The target is a bacterial TfoX N-terminal domain-containing protein.

Target sequence: MTDPYASVKAHFEDVEGVIVNAGRGAQGLKVGKKMFAMFYKGDLLLTLPEARVEALIAAGRGLPFDPGTGKVMKNRVLIPASKKRTWIKLCEEAAEAAG

Starting antibody Fv, numbered sequentially along each chain: VH: DVQLQESGPSLVKPSQTLSLTCSVTGDSITRRIWSWIRKFPGNRLEYMGYVGFSGRTFYNPSLKSRISITRDTSKNQYYLDLNSVTTEDTATYYCANSPLDYWGQGTLVTVSA VL: DIVLTQSPATLSVTPGNSVSLSCRASQSVDEYLHWYQQKSHESPRLLIKYASESVSGIPSRFSGSGSGTDFTLSINSVETEDFGMYFCQQGETPYLTFGGGTKLEIK

Here is the predicted structure of the unmutated complex.
């Protein structure tokens, strides 16, 4: 069984200020109490500024995210597992935006 | 399935504003990012810009002083205004969602005296 | 701007033969390169996304390869409905750019 997030977790375990949260509840990466990357059903859900979210979606690098409410979350972008090669760099960006 | 349809004048005089409407069905325009693209005679495609979730826009820098993309969520429409047109703006104009997987049929706009 | 250069400008082919179309980027676009087909009087149709990923509803004779700056669209056993324009498009930046196109025509 392969953890789709293994390389992301390994990359950030040695990064000061980033917490790899793998306990109960939502799993992902935090700076302080802010989760900037959520491990979501095999995909990666990032928190970024709204303009950056829009730019990524417009370029086709990410997908809009609706948590089931009928409303797209403006500061969230979903990066599919098929694009996992991009996850670490985007996580670094999201960590900087959170810090 | 999302469907897009362009509408507007087919002839515009130089120095006027080119104004087009894109009518969207199949989804709310608040749930996607919406783009304008144009194709010049000779088959060159140019990305013009987009309007995003909150009405925020991004414009091609070559058009930034002349372009406006707006929307009306109650009509499920978004719009292109291109000011101070010249004959160089003659093109087929397309609306599309981002990342450009649904396109309108296109509308030819001729700029001529 | 990221400039995409497509070659050849025109490619004449007899149906049943295979062809390759080239797209070269002025700087790396990683895998963020997409291919579109546009037939006369139609809107562009997405054929290949992310350099090599298939698109639902597109015949398997279309395939893509490459990364970084050099990309290829391959059409195995060209059919008569394949004639038209082919464009590449980069999505590395939000300011999207397109190649100048390759016209695929019947020999």
């Amino acid at each position: 069984m392969t953890d789709p997030y293994a390389s992301v977790k390994a990359h950030f375990e040695d990064v000061e200020g980033v917490i790899v949260n793998a306990g109960r509840g939502a799993q992902g990466l935090k700076v302080g109490k802010k989760m900037f990357a959520m491990f979501y059903k095999g995909d990666l859900l990032l928190t970024l500024p709204e303009a950056r979210v829009e730019a990524l979606i417009a370029a086709g690098r990410g997908l809009p995210f609706d948590p089931g409410t009928g409303k797209v979350m403006k500061n969230r972008v979903l990066i599919p597992a098929s694009k996992k090669r991009t996850w670490i760099k985007l996580c670094e960006e999201a960590a900087e935006a959170a810090g | 399935d999302v469907q897009l349809q362009e509408s507007g004048p087919s002839l515009v005089k130089p120095s006027q504003t080119l104004s087009l409407t894109c009518s969207v069905t199949g989804d709310s325009i608040t749930r996607r990012i919406w783009s304008w693209i144009r194709k010049f005679p000779g088959n060159r495609l140019e990305y013009m810009g987009y309007v995003g979730f909150s009405g925020r826009t991004f414009y091609n820098p070559s058009l930034k002083s002349r372009i406006s993309i707006t929307r009306d969520t109650s009509k499920n429409q978004y719009y292109l205004d291109l000011n101070s047109v010249t004959t160089e703006d003659t093109a087929t104009y397309y609306c599309a969602n981002s990342p450009l997987d649904y396109w309108g049929q296109g509308t030819l706009v001729t700029v001529s005296a | 701007d990221i400039v995409l250069t497509q070659s050849p400008a025109t490619l004449s082919v007899t149906p049943g033969n295979s062809v390759s179309l080239s797209c070269r980027a002025s700087q790396s676009v990683d895998e963020y390169l997409h291919w579109y087909q546009q037939k006369s009087h139609e809107s562009p149709r997405l054929l290949i996304k992310y350099a090599s990923e298939s698109v639902s509803g597109i015949p398997s004779r279309f395939s893509g390869s490459g990364s970084g700056t050099d990309f290829t669209l391959s059409i195995n056993s060209v059919e008569t409905e394949d004639f038209g324009m082919y464009f590449c498009q980069q999505g590395e930046t939000p300011y999207l750019t397109f190649g100048g196109g390759t016209k695929l025509e019947i020999k």

Every structure and binding effect described here is computed, not measured.

The first mutant changes R to Y at heavy position 31, R to S at heavy 56 and E to V at light 53. It is predicted to bind far worse than the starting design, which remains the parent. All three original residues form salt bridges: heavy R31 with target D66, heavy R56 with target E50 and E54, and light E53 with target K83. Now heavy Y31 rests against target K71 and V72, heavy S56 hydrogen-bonds to target E54, and light V53 has no lasting partner. The lost charge pairs probably explain the decline, though their individual costs cannot be separated.

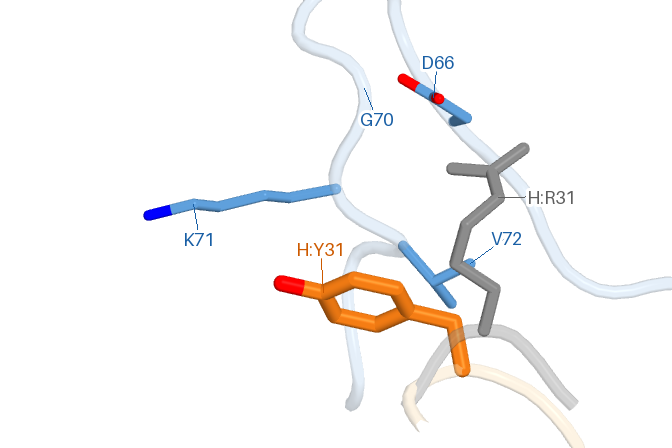
R (gray) to Y (orange) at heavy position 31, with target D66, G70, K71 and V72 in blue. Throughout, dashed lines are the polar contacts of just the one model drawn; a bond that most other predictions lack is treated as absent in the text.

With G to K at heavy position 52, P to T at heavy 99 and P to I at light 94, predicted affinity decreases sharply. In the parent, heavy G52 grazes target E54, while heavy P99 and light P94 lie against target G60 and A55, respectively. The mutant cannot be placed reliably on the target, so there are no new contacts to interpret.

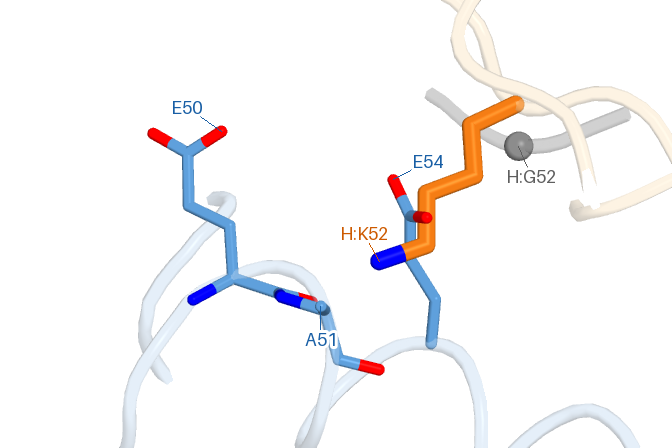
G to K at heavy position 52, overlaid on the parent's pose near target E50, A51 and E54.

Changing S to Y at heavy position 98, P to Q at heavy 99 and Y to D at light 50 is predicted to diminish binding greatly. The original heavy residues meet target A58 and G60, where a helix ends, and light Y50 hydrogen-bonds to the target G60 backbone. No dependable pose emerges. Crowding at the helix end and loss of the tyrosine are both plausible causes.

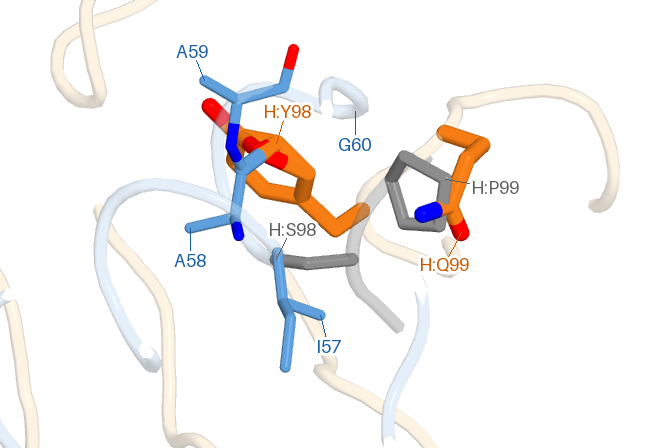
S to Y at heavy position 98 and P to Q at heavy 99, beside target I57 through G60.

On its own, S to P at heavy position 98 is predicted to be harmless but brings no gain, so the parent stays. Proline sits against target A58 as serine does, although heavy P99 loses its contact with target G60. This spot in CDR-H3 apparently does not need the serine hydroxyl.

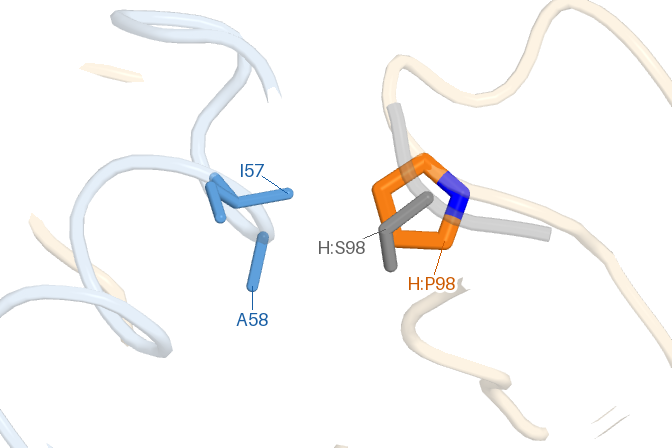
S to P at heavy position 98, with target I57 and A58.

E to L at light position 92 is predicted to boost binding, and this mutant becomes the parent. Both residues hydrogen-bond to target R61 through their own backbone, an interaction that requires no particular side chain. The contacts do not explain the gain.

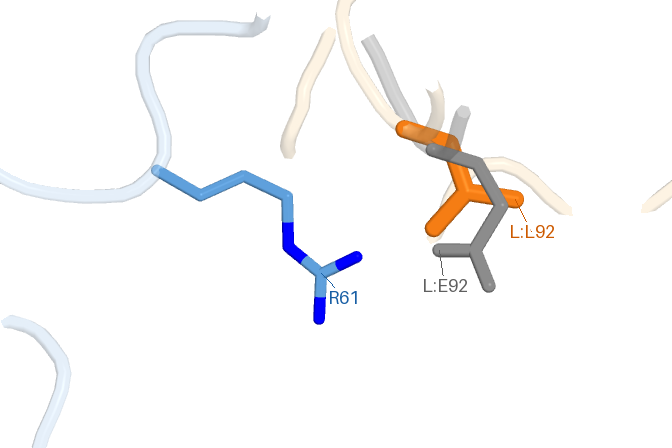
E to L at light position 92, next to target R61.

The next mutant combines F to L at heavy position 53, S to G at heavy 98 and P to E at light 94. The modelled interface improves, and all three changes carry forward. Heavy L53 keeps the backbone hydrogen bond to target E54 and the packing against target V72 and K74, but gives up phenylalanine's reach to target I57 and P64. Heavy G98 only brushes target A58, and light E94 takes over the contact with target A55.

Nearby, heavy I33 now reaches target A58 and heavy S54 gains hydrogen bonds to target E54, while heavy R56 loses its salt bridge to target E50. The smaller side chains may let their neighbors settle against the helix, but no single change can be credited.

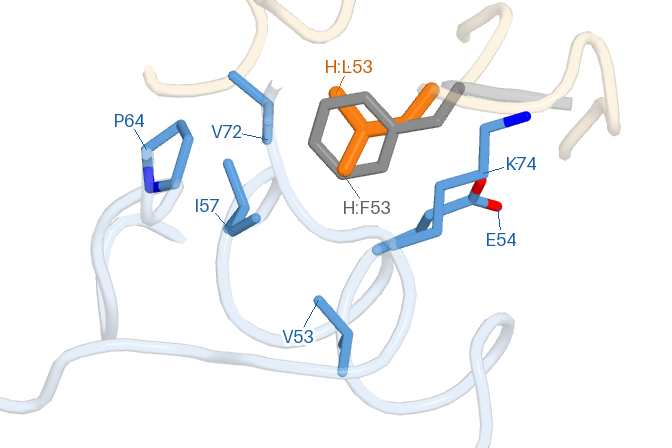
F to L at heavy position 53, among target residues including E54, I57, P64, V72 and K74.

Together, G to I at heavy position 98, P to G at heavy 99 and L to E at light 92 are predicted to be very harmful. The parent's two heavy residues skim the helix end around target A58, whereas the mutant's position is uncertain. The light change undoes an earlier gain, and the branched isoleucine may also fit poorly where glycine sat.

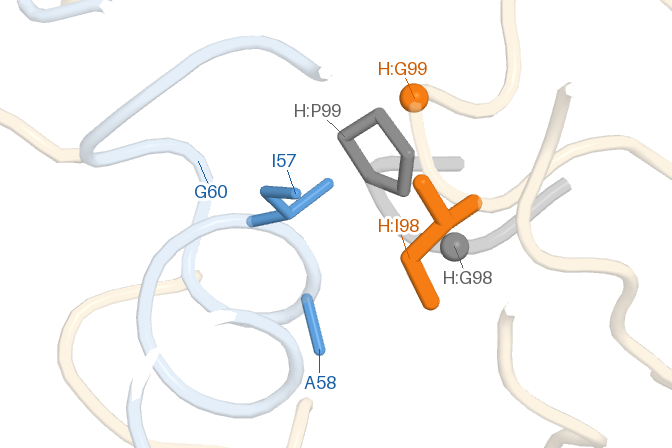
G to I at heavy position 98 and P to G at heavy 99, with target I57, A58 and G60.

After the single change of L to R at heavy position 53, the modelled interface deteriorates severely. Arginine keeps the backbone hydrogen bond and adds a salt bridge to target E54, but leucine's packing against target V72 and K74 disappears. Heavy R31 also loses touch with target V72, and heavy Y50 with target E54. A new charge pair seems to be poor compensation for nonpolar packing here.

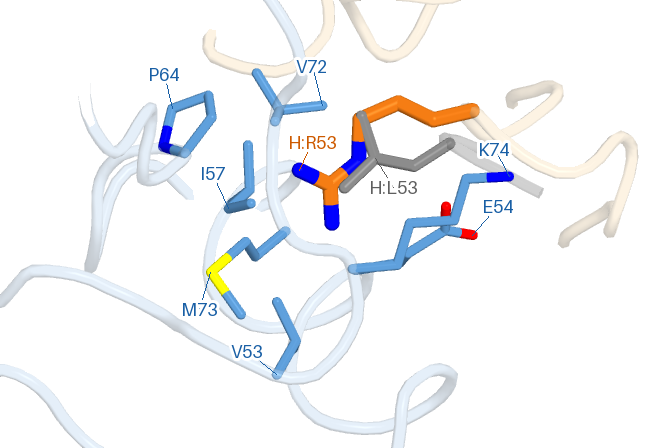
L to R at heavy position 53, with target residues including E54, V72 and K74.

A mutant carrying I to V at heavy position 33, T to A at heavy 57 and P to G at heavy 99 is predicted to bind better and becomes the parent. Heavy V33 covers target E54, I57 and A58 just as isoleucine does, and heavy 57 makes no persistent contact in either form. Unlike proline, glycine is flexible and has a backbone NH, and heavy G99 forms backbone-to-backbone hydrogen bonds with target I57 and A58. Heavy R56 regains its salt bridge to target E50 while leaving target A51, and heavy S54 lets go of target K74. The new bonds are a tempting explanation, but three changes arrive together.

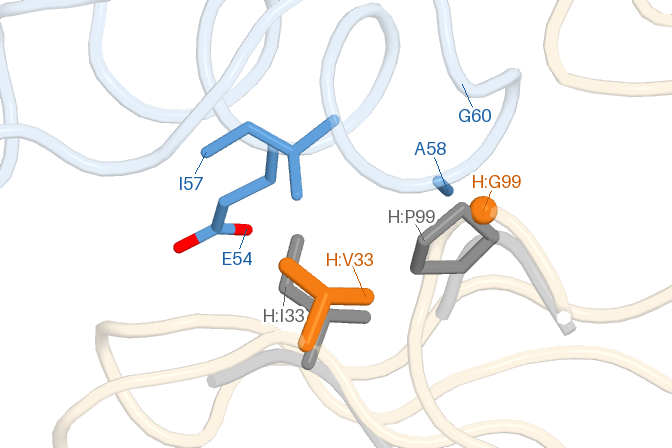
I to V at heavy position 33 and P to G at heavy 99, with target E54, I57, A58 and G60.

With G to L at heavy position 52, G to N at heavy 98 and L to D at light 92, predicted affinity decreases steeply. Both heavy glycines lie just at the surface of the target helix, and light L92 bonds through its backbone to target R61. Larger side chains may not fit at the glycine sites, but without a trustworthy model of the complex the cause stays open.

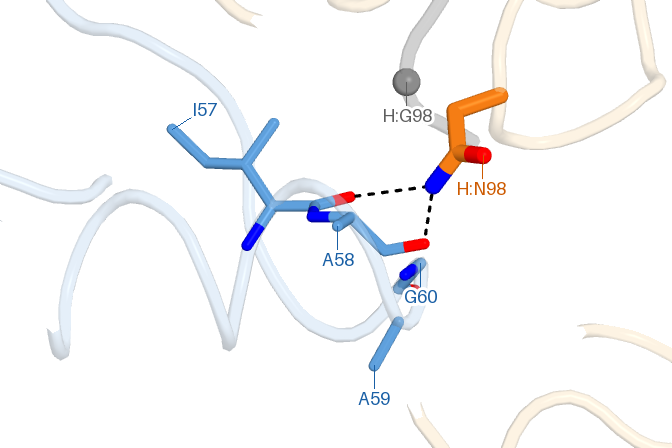
G to N at heavy position 98, beside target I57 through G60.

Combining R to S at heavy position 31, G to V at heavy 98 and G to M at light 91 gives a mutant predicted to bind much worse. Its placement is unresolved. Serine cannot reproduce the salt bridge from heavy R31 to target D66, and is probably too short to reach the target G70 backbone. The other changes add bulk near target A58 and A59, which may contribute.

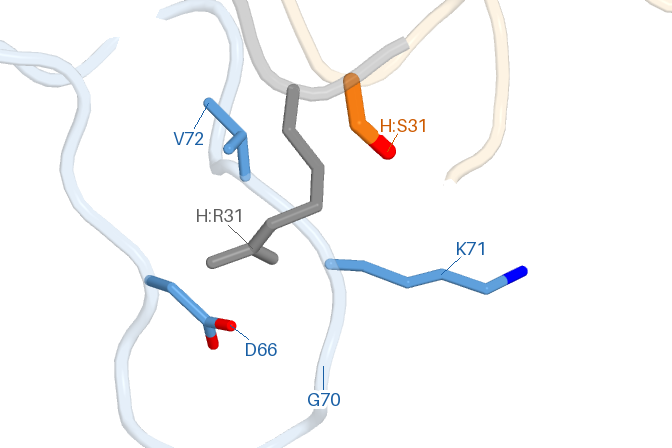
R to S at heavy position 31, with target D66, G70, K71 and V72.

G to N at heavy position 52, made alone, is predicted to diminish binding drastically. Glycine makes only a glancing contact with target E54, yet replacing it leaves no convincing bound arrangement. The site may lack room for a side chain, or CDR-H2 may need a backbone shape that favors glycine. Either reading fits the earlier mutants with lysine and leucine here.

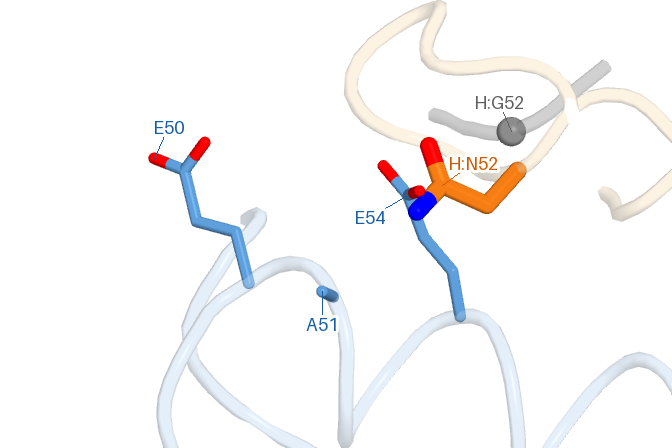
G to N at heavy position 52, overlaid on the parent's pose near target E50, A51 and E54.

Changing G back to P at heavy position 99 leaves predicted affinity about the same, and the parent keeps glycine. The backbone hydrogen bonds to target I57 and A58 give way to faint contact. They therefore seem dispensable, and the earlier gain may owe more to the changes at heavy 33 or 57.

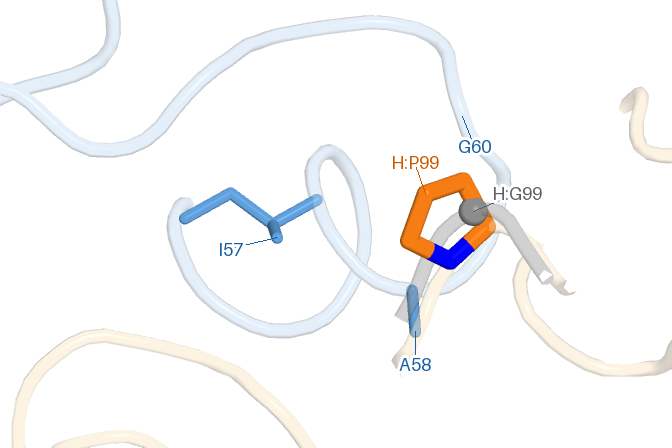
G to P at heavy position 99, with target I57, A58 and G60.

Y to W at heavy position 50 is predicted to be harmful, so tyrosine stays. Either ring lies against target E54 and A58, but with tryptophan, heavy R56 loses its salt bridge to target E50. The larger ring may disturb that nearby arginine.

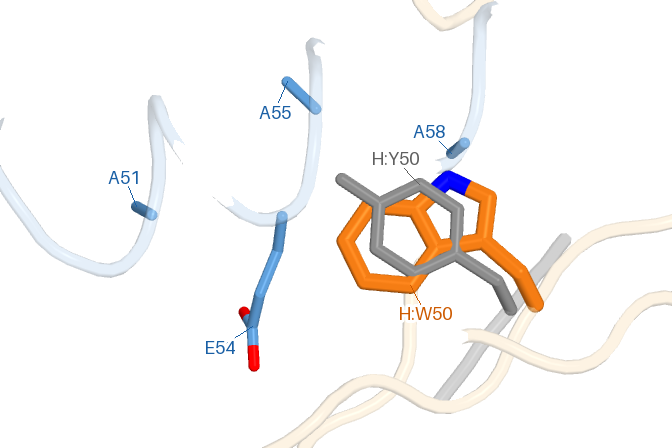
Y to W at heavy position 50, with target A51, E54, A55 and A58.

E to L at light position 53 is predicted to be roughly neutral and is not kept. The salt bridge to target K83 disappears, and leucine merely grazes target S82. That bridge appears to add little, which points toward the heavy arginines as the costlier losses in the first mutant.

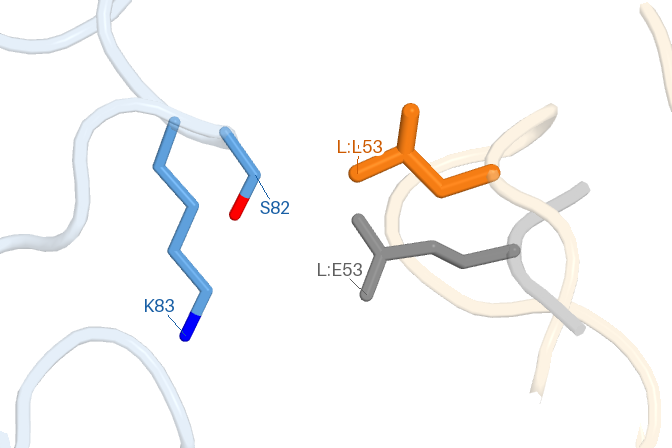
E to L at light position 53, with target S82 and K83.

The best design is the last parent, which is predicted to bind far better than the start. Its heavy chain carries I to V at position 33, F to L at 53, T to A at 57, S to G at 98 and P to G at 99. Its light chain carries E to L at position 92 and P to E at 94.

Final sequence: VH: DVQLQESGPSLVKPSQTLSLTCSVTGDSITRRVWSWIRKFPGNRLEYMGYVGLSGRAFYNPSLKSRISITRDTSKNQYYLDLNSVTTEDTATYYCANGGLDYWGQGTLVTVSA VL: DIVLTQSPATLSVTPGNSVSLSCRASQSVDEYLHWYQQKSHESPRLLIKYASESVSGIPSRFSGSGSGTDFTLSINSVETEDFGMYFCQQGLTEYLTFGGGTKLEIK

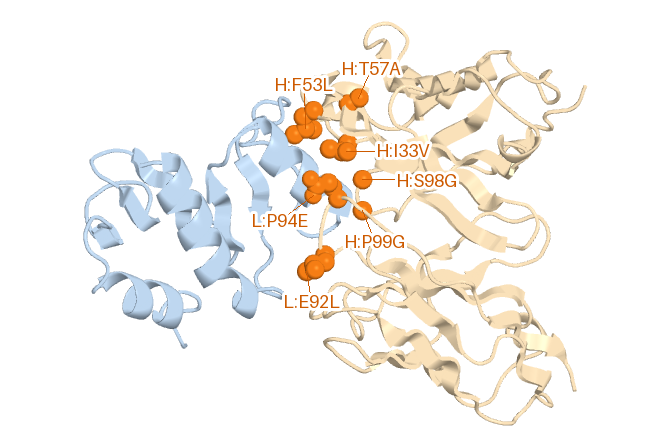
The final complex, with the target pale blue, the binder pale orange and side chains that differ from the start as orange spheres.

For this target, the predictions favor a binder that fits closely around the helix bearing target E54, I57 and A58. That means modest nonpolar side chains at heavy 33 and 53, tyrosine at heavy 50, glycine at heavy 52 and a compact residue at heavy 98, with either glycine or proline at heavy 99. Arginines at heavy 31 and 56, paired with target D66 and E50, look worth keeping. On the light chain, the favored design has Y32 and Y50 against target R61 and G60, and leucine is preferred to glutamate at 92, while the charge at 53 appears optional.

The predictions argue against replacing heavy G52, and against arginine at heavy 53 or tryptophan at heavy 50. Larger or branched residues at heavy 98 and loss of the heavy arginines also look risky, although that evidence comes only from combined changes.